# Changing a nanobody against a Glycomyces cAMP-binding domain

The target is a Glycomyces cAMP-binding domain, of the kind found in CRP or in regulatory subunits of cAMP-dependent protein kinases.

Target sequence: MDRYTSAENLLTDEERESLLPLSHPVTYPGGSVLVREGDSSTFVLYLRSGHIKAETSNPRAIVYIYSPGKIVGELAAITSARRTADLVALNGVEADLIPGDVWLDFLLKNRRATLAMFEHLANRIVSKDLSRPESVTSTEHKIAKGLLRLVAAGMGKPVEDGLRISGVTQRDIGSLSGLSRESAAVVLRMLRESNTVSTGRGHLTIHDLGAIEKLAQRNGPAPLAR

Starting nanobody, numbered sequentially along the chain: QVQLVESGGGLVQAGGSLRLSCAASGYTSSILIMGWFRQAPGKEREGVAAMISSTDTPLYADSVKGRFTISRDKGKNTVYLQMDSLKPEDTATYYCAAYLAGGGEMITWHWGQGTQVTVSS

Structure prediction before any mutation:
Amino acid sequence: MDRYTSAENLLTDEERESLLPLSHPVTYPGGSVLVREGDSSTFVLYLRSGHIKAETSNPRAIVYIYSPGKIVGELAAITSARRTADLVALNGVEADLIPGDVWLDFLLKNRRATLAMFEHLANRIVSKDLSRPESVTSTEHKIAKGLLRLVAAGMGKPVEDGLRISGVTQRDIGSLSGLSRESAAVVLRMLRESNTVSTGRGHLTIHDLGAIEKLAQRNGPAPLAR
Amino acid sequence: QVQLVESGGGLVQAGGSLRLSCAASGYTSSILIMGWFRQAPGKEREGVAAMISSTDTPLYADSVKGRFTISRDKGKNTVYLQMDSLKPEDTATYYCAAYLAGGGEMITWHWGQGTQVTVSS
């Protein structure tokens, strides 16, 4: 049973139970490509554990990170259109595969779930609009926000010297942050030189979360000296 | 100086459950993270779970995802670790840990004294 019962779960326990007989359990190791942009498949996944990125190729950008309790791949099922992004497992994923026609039938018969899905999609649109760059947005600000998005998605774990995020590359961090690979590498190097982060094989460790939070925030002007 | 007091450890059979708690007091700045580490004999201390105060985001080590749940109270000065489906591999001393705001320094965890959890097969 999925242990994720937060308010961020799209489906109630009762709704999940009604879909289980019509679902197929699946697992994917980290790095697995579940679908590619342009594929004609329409199934969705209820994500029980692990994280999945949705990434476009032109431009290359991570447009969303799915956390446990979410429905993954919903746009193709709803529109009957080709996949609009690659879906890639960032770590070990356990999910329930729901055929696209089963998912659509469920939505047509369940007003609560339909409104929840609509609200989820609407919030993604609103969040994207509110995230438009400010005229003075720095690349440090963008990387900091990207790192905090990974932490908020539950990607990190506590380690002796900070919070360690595994399963993402510097390119992934750049794509999530709206930066080129080169720009992300420059900022990450600066953060390493200040000991705010460190990198190792397959991971990044945040040593100073307070500094990252400050970089991600848009505080007003500093108080004037008296 | 912050003080962290753990409770709830003990002996349990495999498949059983335990609930750990940790209360923080004596802190003079905001606690940004509270969580749990564990150390088995002959092994390095490893992170188990943490709660990020600013977002109420739980973080878990891969080995405990789906079995352990971290939570905290309304006052945000007490965290709990519900440990279900315990395995002999979970046998360890469990330490509460906290990271406080301020100082402009690297994360330096403040540690509790630890509570023993033993899972027999």

All structures and binding effects described here are computed predictions, not laboratory measurements.

## Mutant 1: p.Thr57Lys

In the starting design, our first baseline, the binder's CDR2 residue Thr57 rests against Ala152 in a target helix. Replacing it with lysine is predicted to be very harmful.

No reliable binding pose emerges, so there are no new contacts to read. A long, charged side chain may be hard to accommodate beside this small nonpolar group.

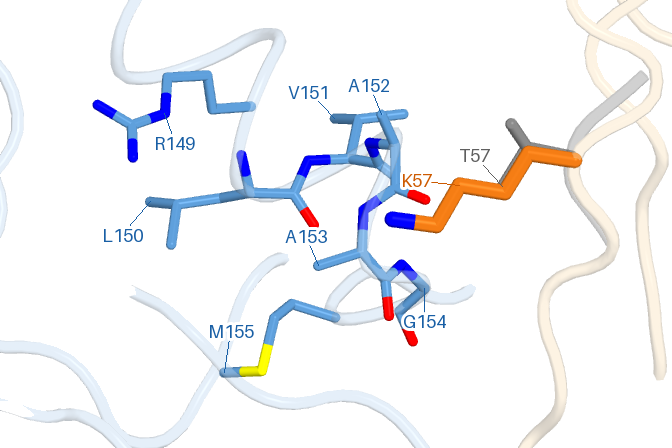
The p.Thr57Lys change overlaid on the baseline pose near target Val151, Ala152 and Gly154, with the old side chain gray, the new one orange and target residues blue. The close-ups each come from a single predicted structure, whose polar contacts are dashed; the text goes by what most predictions agree on, which may be fewer bonds.

## Mutant 2: p.Leu32Phe

Leu32, in the binder's CDR1, only grazes the target's helical Gly210. With phenylalanine here, the design comes out far behind in the prediction.

The complex cannot be modelled with confidence. Glycine lets a neighbor approach the helix backbone closely, but perhaps the space suits leucine better than a rigid ring.

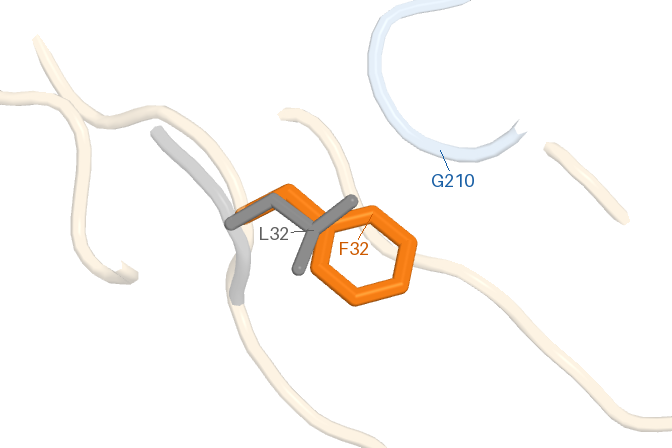
The p.Leu32Phe change overlaid on the baseline pose beside target Gly210.

## Mutant 3: p.Thr57Ser and p.Ala101Ser

Two binder residues become serine: Thr57, which touches target Ala152, and CDR3's Ala101, which has no consistent target contact. The pair is predicted to be helpful, and both changes enter the baseline.

Ser57 still touches Ala152, and Ser101 still has no steady partner. These contacts do not explain the gain, and neither change can be credited alone.

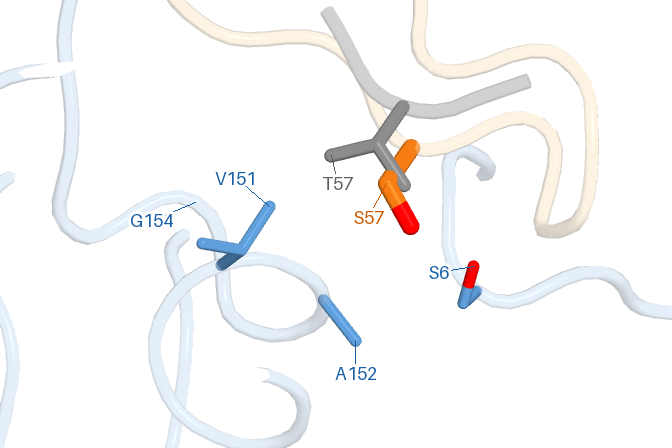
The p.Thr57Ser change with target Val151, Ala152 and Gly154.

## Mutant 4: p.Ser57Ile and p.Tyr99Phe

The binder's Ser57 lies against target Ala152, while Tyr99 in CDR3 brushes target Asp208, Leu209 and Gly210. The prediction puts this mutant far behind the baseline.

It has no dependable pose. Isoleucine adds bulk at one site and phenylalanine removes a hydrogen-bonding hydroxyl at the other; either could be responsible.

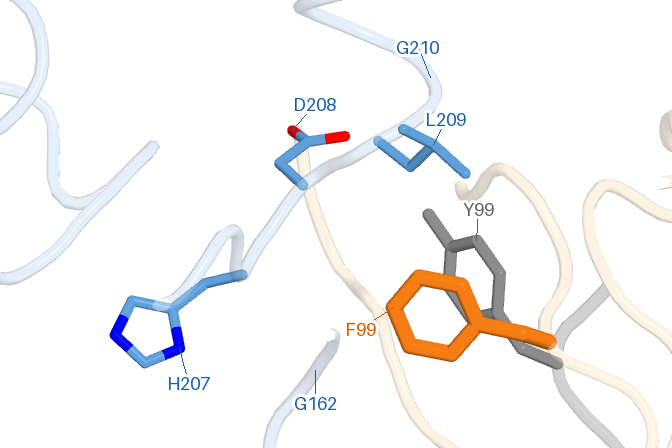
The p.Tyr99Phe change near target His207, Asp208, Leu209 and Gly210.

## Mutant 5: p.Leu32Tyr

In the current baseline, binder Leu32 makes glancing contact with target Gly210 and Glu213. Tyrosine in its place is predicted to be very harmful.

Again the placement is uncertain. Both phenylalanine and tyrosine fare badly, which suggests that the aromatic ring is the difficulty and that a hydroxyl does not compensate.

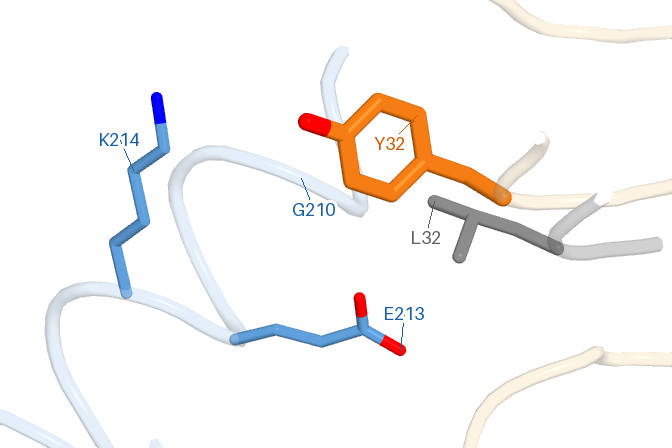
The p.Leu32Tyr change beside target Gly210, Glu213 and Lys214.

## Mutant 6: p.Glu105Tyr

The binder's CDR3 residue Glu105 forms a hydrogen bond, involving backbone, with target Asp208. Substituting tyrosine leaves the design far behind in the prediction.

No trustworthy pose is found. Backbone bonds depend on loop shape, so one possibility is that tyrosine disturbs this glycine-rich loop.

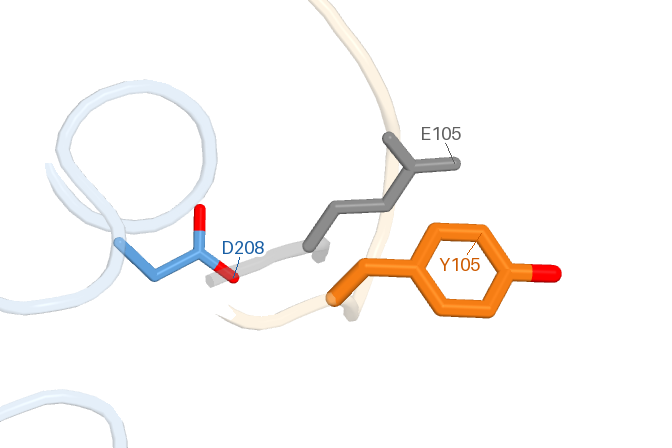
The p.Glu105Tyr change overlaid on the baseline pose next to target Asp208.

## Mutant 7: p.Leu59Trp and p.Tyr99Phe

Binder Leu59, in CDR2, nestles among target Val151, Gly154, Gly156 and Leu163, while binder Tyr99 skims target residues 208 to 210. Together, the changes are predicted to be very harmful.

The binder cannot be placed reliably. Tryptophan may overfill leucine's niche, but this mutant cannot separate that effect from the loss of the tyrosine hydroxyl.

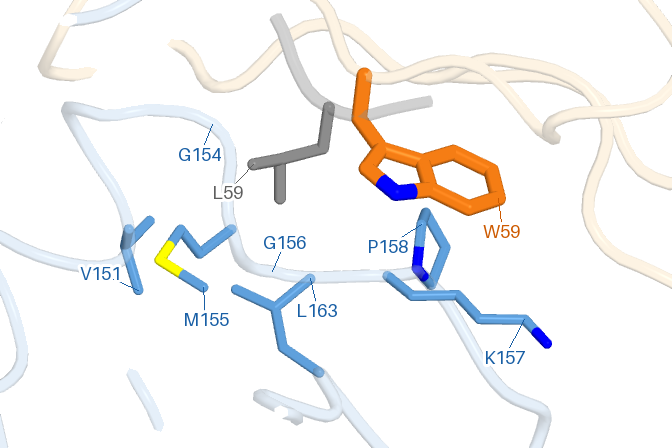
The p.Leu59Trp change among target Val151, Gly154, Gly156, Pro158 and Leu163.

## Mutant 8: p.Leu59Trp

Here only binder Leu59 changes, the residue touching target Val151, Gly154, Gly156 and Leu163. Tryptophan alone also comes out far behind in the prediction.

The pose shifts, and Trp59 lies against target Lys157 and Pro158 instead. The binder gains contacts from Leu32 to target Leu209 and Ile107 to target Asp208, plus a hydrogen bond from Tyr99 to the target's His207 backbone. It loses contacts from Ala50, Ser57 and Ile107 to target Pro158, Ala152 and Gly162, respectively. The ring is probably too large for the niche, and new contacts elsewhere do not repay the displacement.

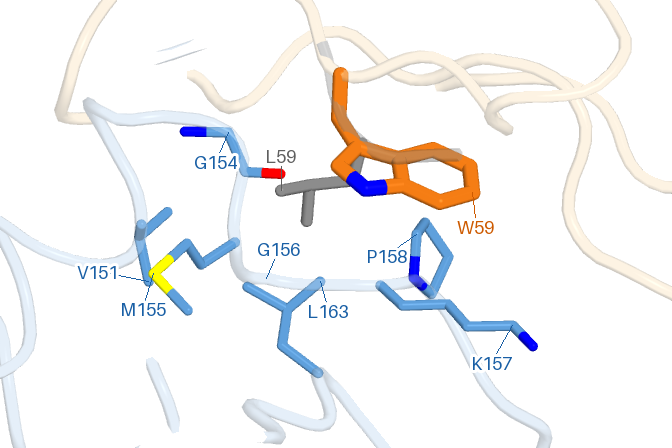
The p.Leu59Trp change with target Val151, Lys157, Pro158 and Leu163.

## Mutant 9: p.Leu32Tyr and p.Leu59Trp

This mutant replaces two binder leucines: Leu32, near target Gly210 and Glu213, and Leu59, in the niche by target Val151 and Leu163. The combination is predicted to be very harmful.

No convincing pose results. Each change is damaging alone, and neither appears to relieve the other's likely crowding.

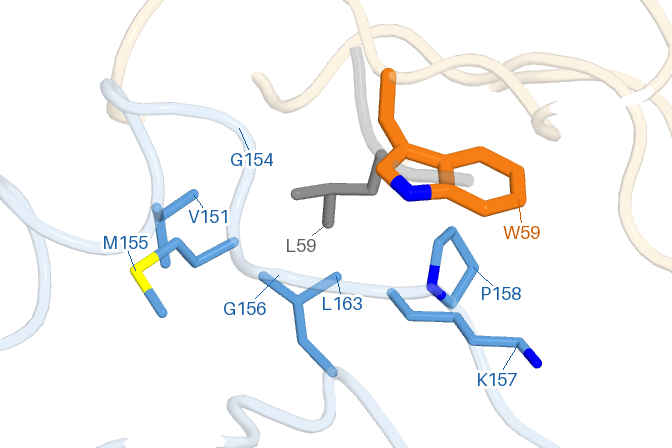
The p.Leu59Trp change near target Val151, Gly154, Gly156 and Leu163.

## Mutant 10: p.Ser57Met and p.Tyr99Phe

Binder Ser57 contacts target Ala152, and binder Tyr99 lightly meets target Asp208, Leu209 and Gly210. In the prediction, the double mutant falls far behind.

Its pose is unresolved. Every mutant with Phe99 has fared badly, but each carries a second change, so the blame remains uncertain.

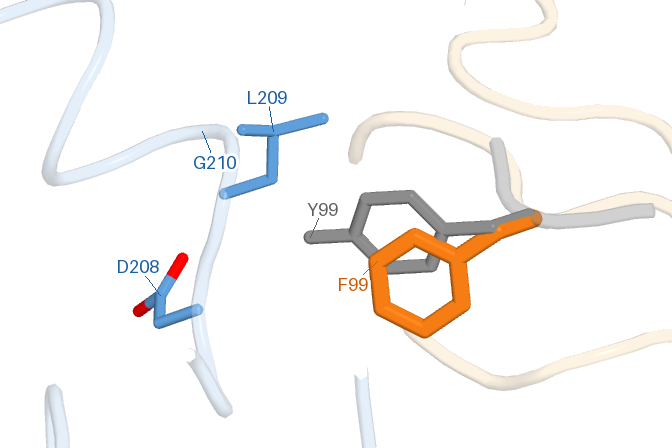
The p.Tyr99Phe change overlaid on the baseline pose by target Asp208, Leu209 and Gly210.

## Mutant 11: p.Ile107Pro

In CDR3, binder Ile107 touches target Gly162 and His207 and shares a backbone-to-backbone hydrogen bond with His207. Proline comes out ahead in the prediction and joins the baseline.

Pro107 gives up those contacts and sits against target Asp208. Meanwhile, binder Leu32 settles against target Leu209 and Gly210, and binder Tyr99 gains a hydrogen bond to the target's Asp161 backbone. Proline cannot donate a backbone hydrogen bond, but it restricts the loop's shape, which may position its neighbors better.

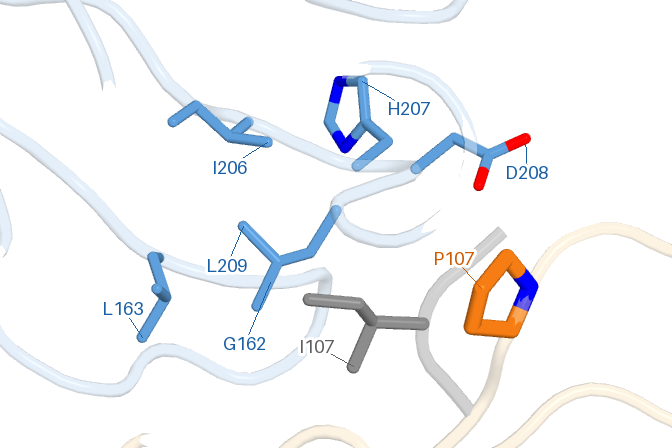
The p.Ile107Pro change with target Gly162, His207 and Asp208.

## Mutant 12: p.Pro58Gln and p.Tyr99Arg

The binder's CDR2 residue Pro58 grazes target Gly154. Binder Tyr99 now hydrogen-bonds to the backbone of target Asp161 and His207 and leans on Gly162 and His207. The two changes are predicted to be helpful, and both are carried forward.

Gln58 remains marginal, while Arg99 keeps both hydrogen bonds without tyrosine's packing. Binder Trp111 gains contact with target Glu160; binder Leu32 and Ile52 lose target Gly210 and Leu163, respectively. Arginine's hydrogen-bond donors and positive charge plausibly suit this acidic region, although Gln58 may also contribute.

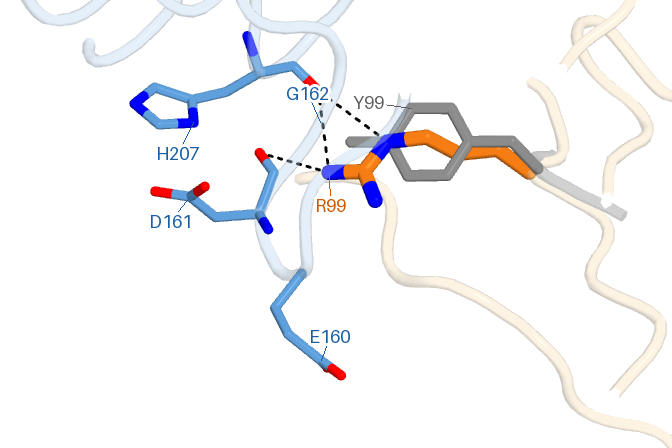
The p.Tyr99Arg change with target Glu160, Asp161, Gly162 and His207.

## Mutant 13: p.Ser57Val

By now, binder Ser57 only just reaches target Val151 and Ala152. Valine is predicted to be harmless, with no clear gain, so serine stays.

Val57 fits more closely against both residues, and binder Leu32 regains target Gly210. The site apparently tolerates a small nonpolar side chain without rewarding the extra contact.

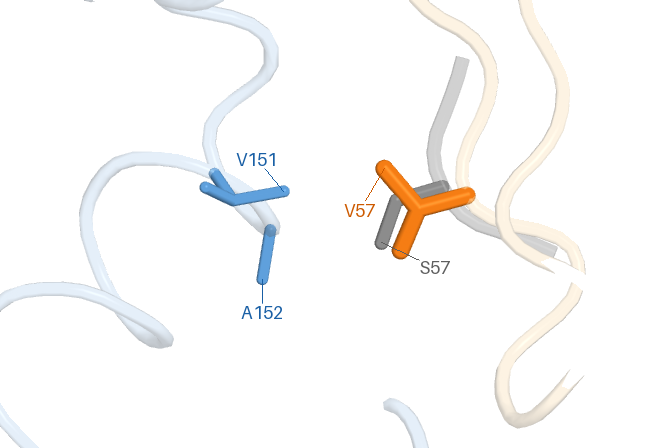
The p.Ser57Val change beside target Val151 and Ala152.

## Mutant 14: p.Thr55Met and p.Met106Glu

Binder Thr55, in CDR2, has no lasting target contact, whereas CDR3's Met106 lies against target Asn195, His207 and Asp208. This mutant comes out about level in the prediction, and neither change is kept.

Met55 reaches target Val151 and Ala152, and binder Ser57 gains contact with Ala152 and a hydrogen bond to Val151's backbone. Glu106 loses methionine's contacts, perhaps repelled by Asp208. A gain and a loss may cancel, or both may matter little.

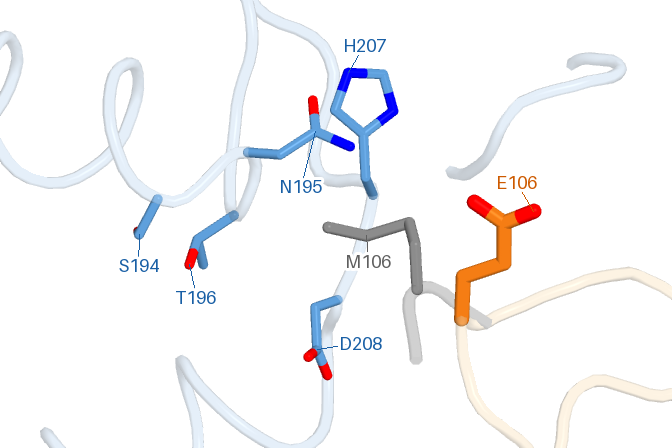
The p.Met106Glu change near target Asn195, His207 and Asp208.

## What this target wants from a binder

The best design is mutant 12, carrying p.Thr57Ser, p.Pro58Gln, p.Tyr99Arg, p.Ala101Ser and p.Ile107Pro. It comes out far ahead of the start in the prediction, with a confidently modelled interface.

Final sequence: QVQLVESGGGLVQAGGSLRLSCAASGYTSSILIMGWFRQAPGKEREGVAAMISSTDSQLYADSVKGRFTISRDKGKNTVYLQMDSLKPEDTATYYCAARLSGGGEMPTWHWGQGTQVTVSS

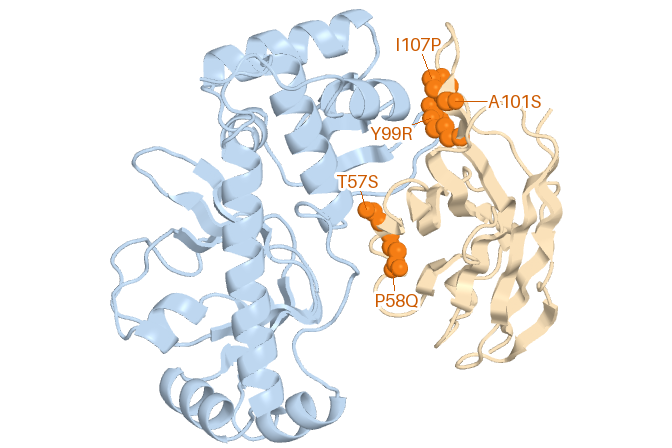
The whole final complex, with the target pale blue, the binder pale orange and side chains that differ from the start as orange spheres.

The predictions favor aliphatic side chains at binder positions 32, 33, 52 and 59, covering target Val151, Leu163 and Leu209. In CDR3, they favor Pro107 against target Asp208 and a hydrogen-bond donor at 99, best seen as arginine alongside Gln58, reaching the backbone of target Asp161 and His207.

Other contacts come from binder residues that are never varied, so their importance is inferred. Phe37, Ala50, Trp109 and Trp111 cover the target's Pro158 to Glu160 loop, with Trp109 also hydrogen-bonding to its backbone. Arg45 forms a salt bridge with target Glu160, and Ser54 hydrogen-bonds to target Glu213.

The predictions favor keeping binder position 57 small, and they argue against lysine there, aromatic rings at 32, tryptophan at 59 and tyrosine at 105. Isoleucine or methionine at 57 and phenylalanine at 99 are also suspect, though none is tested alone.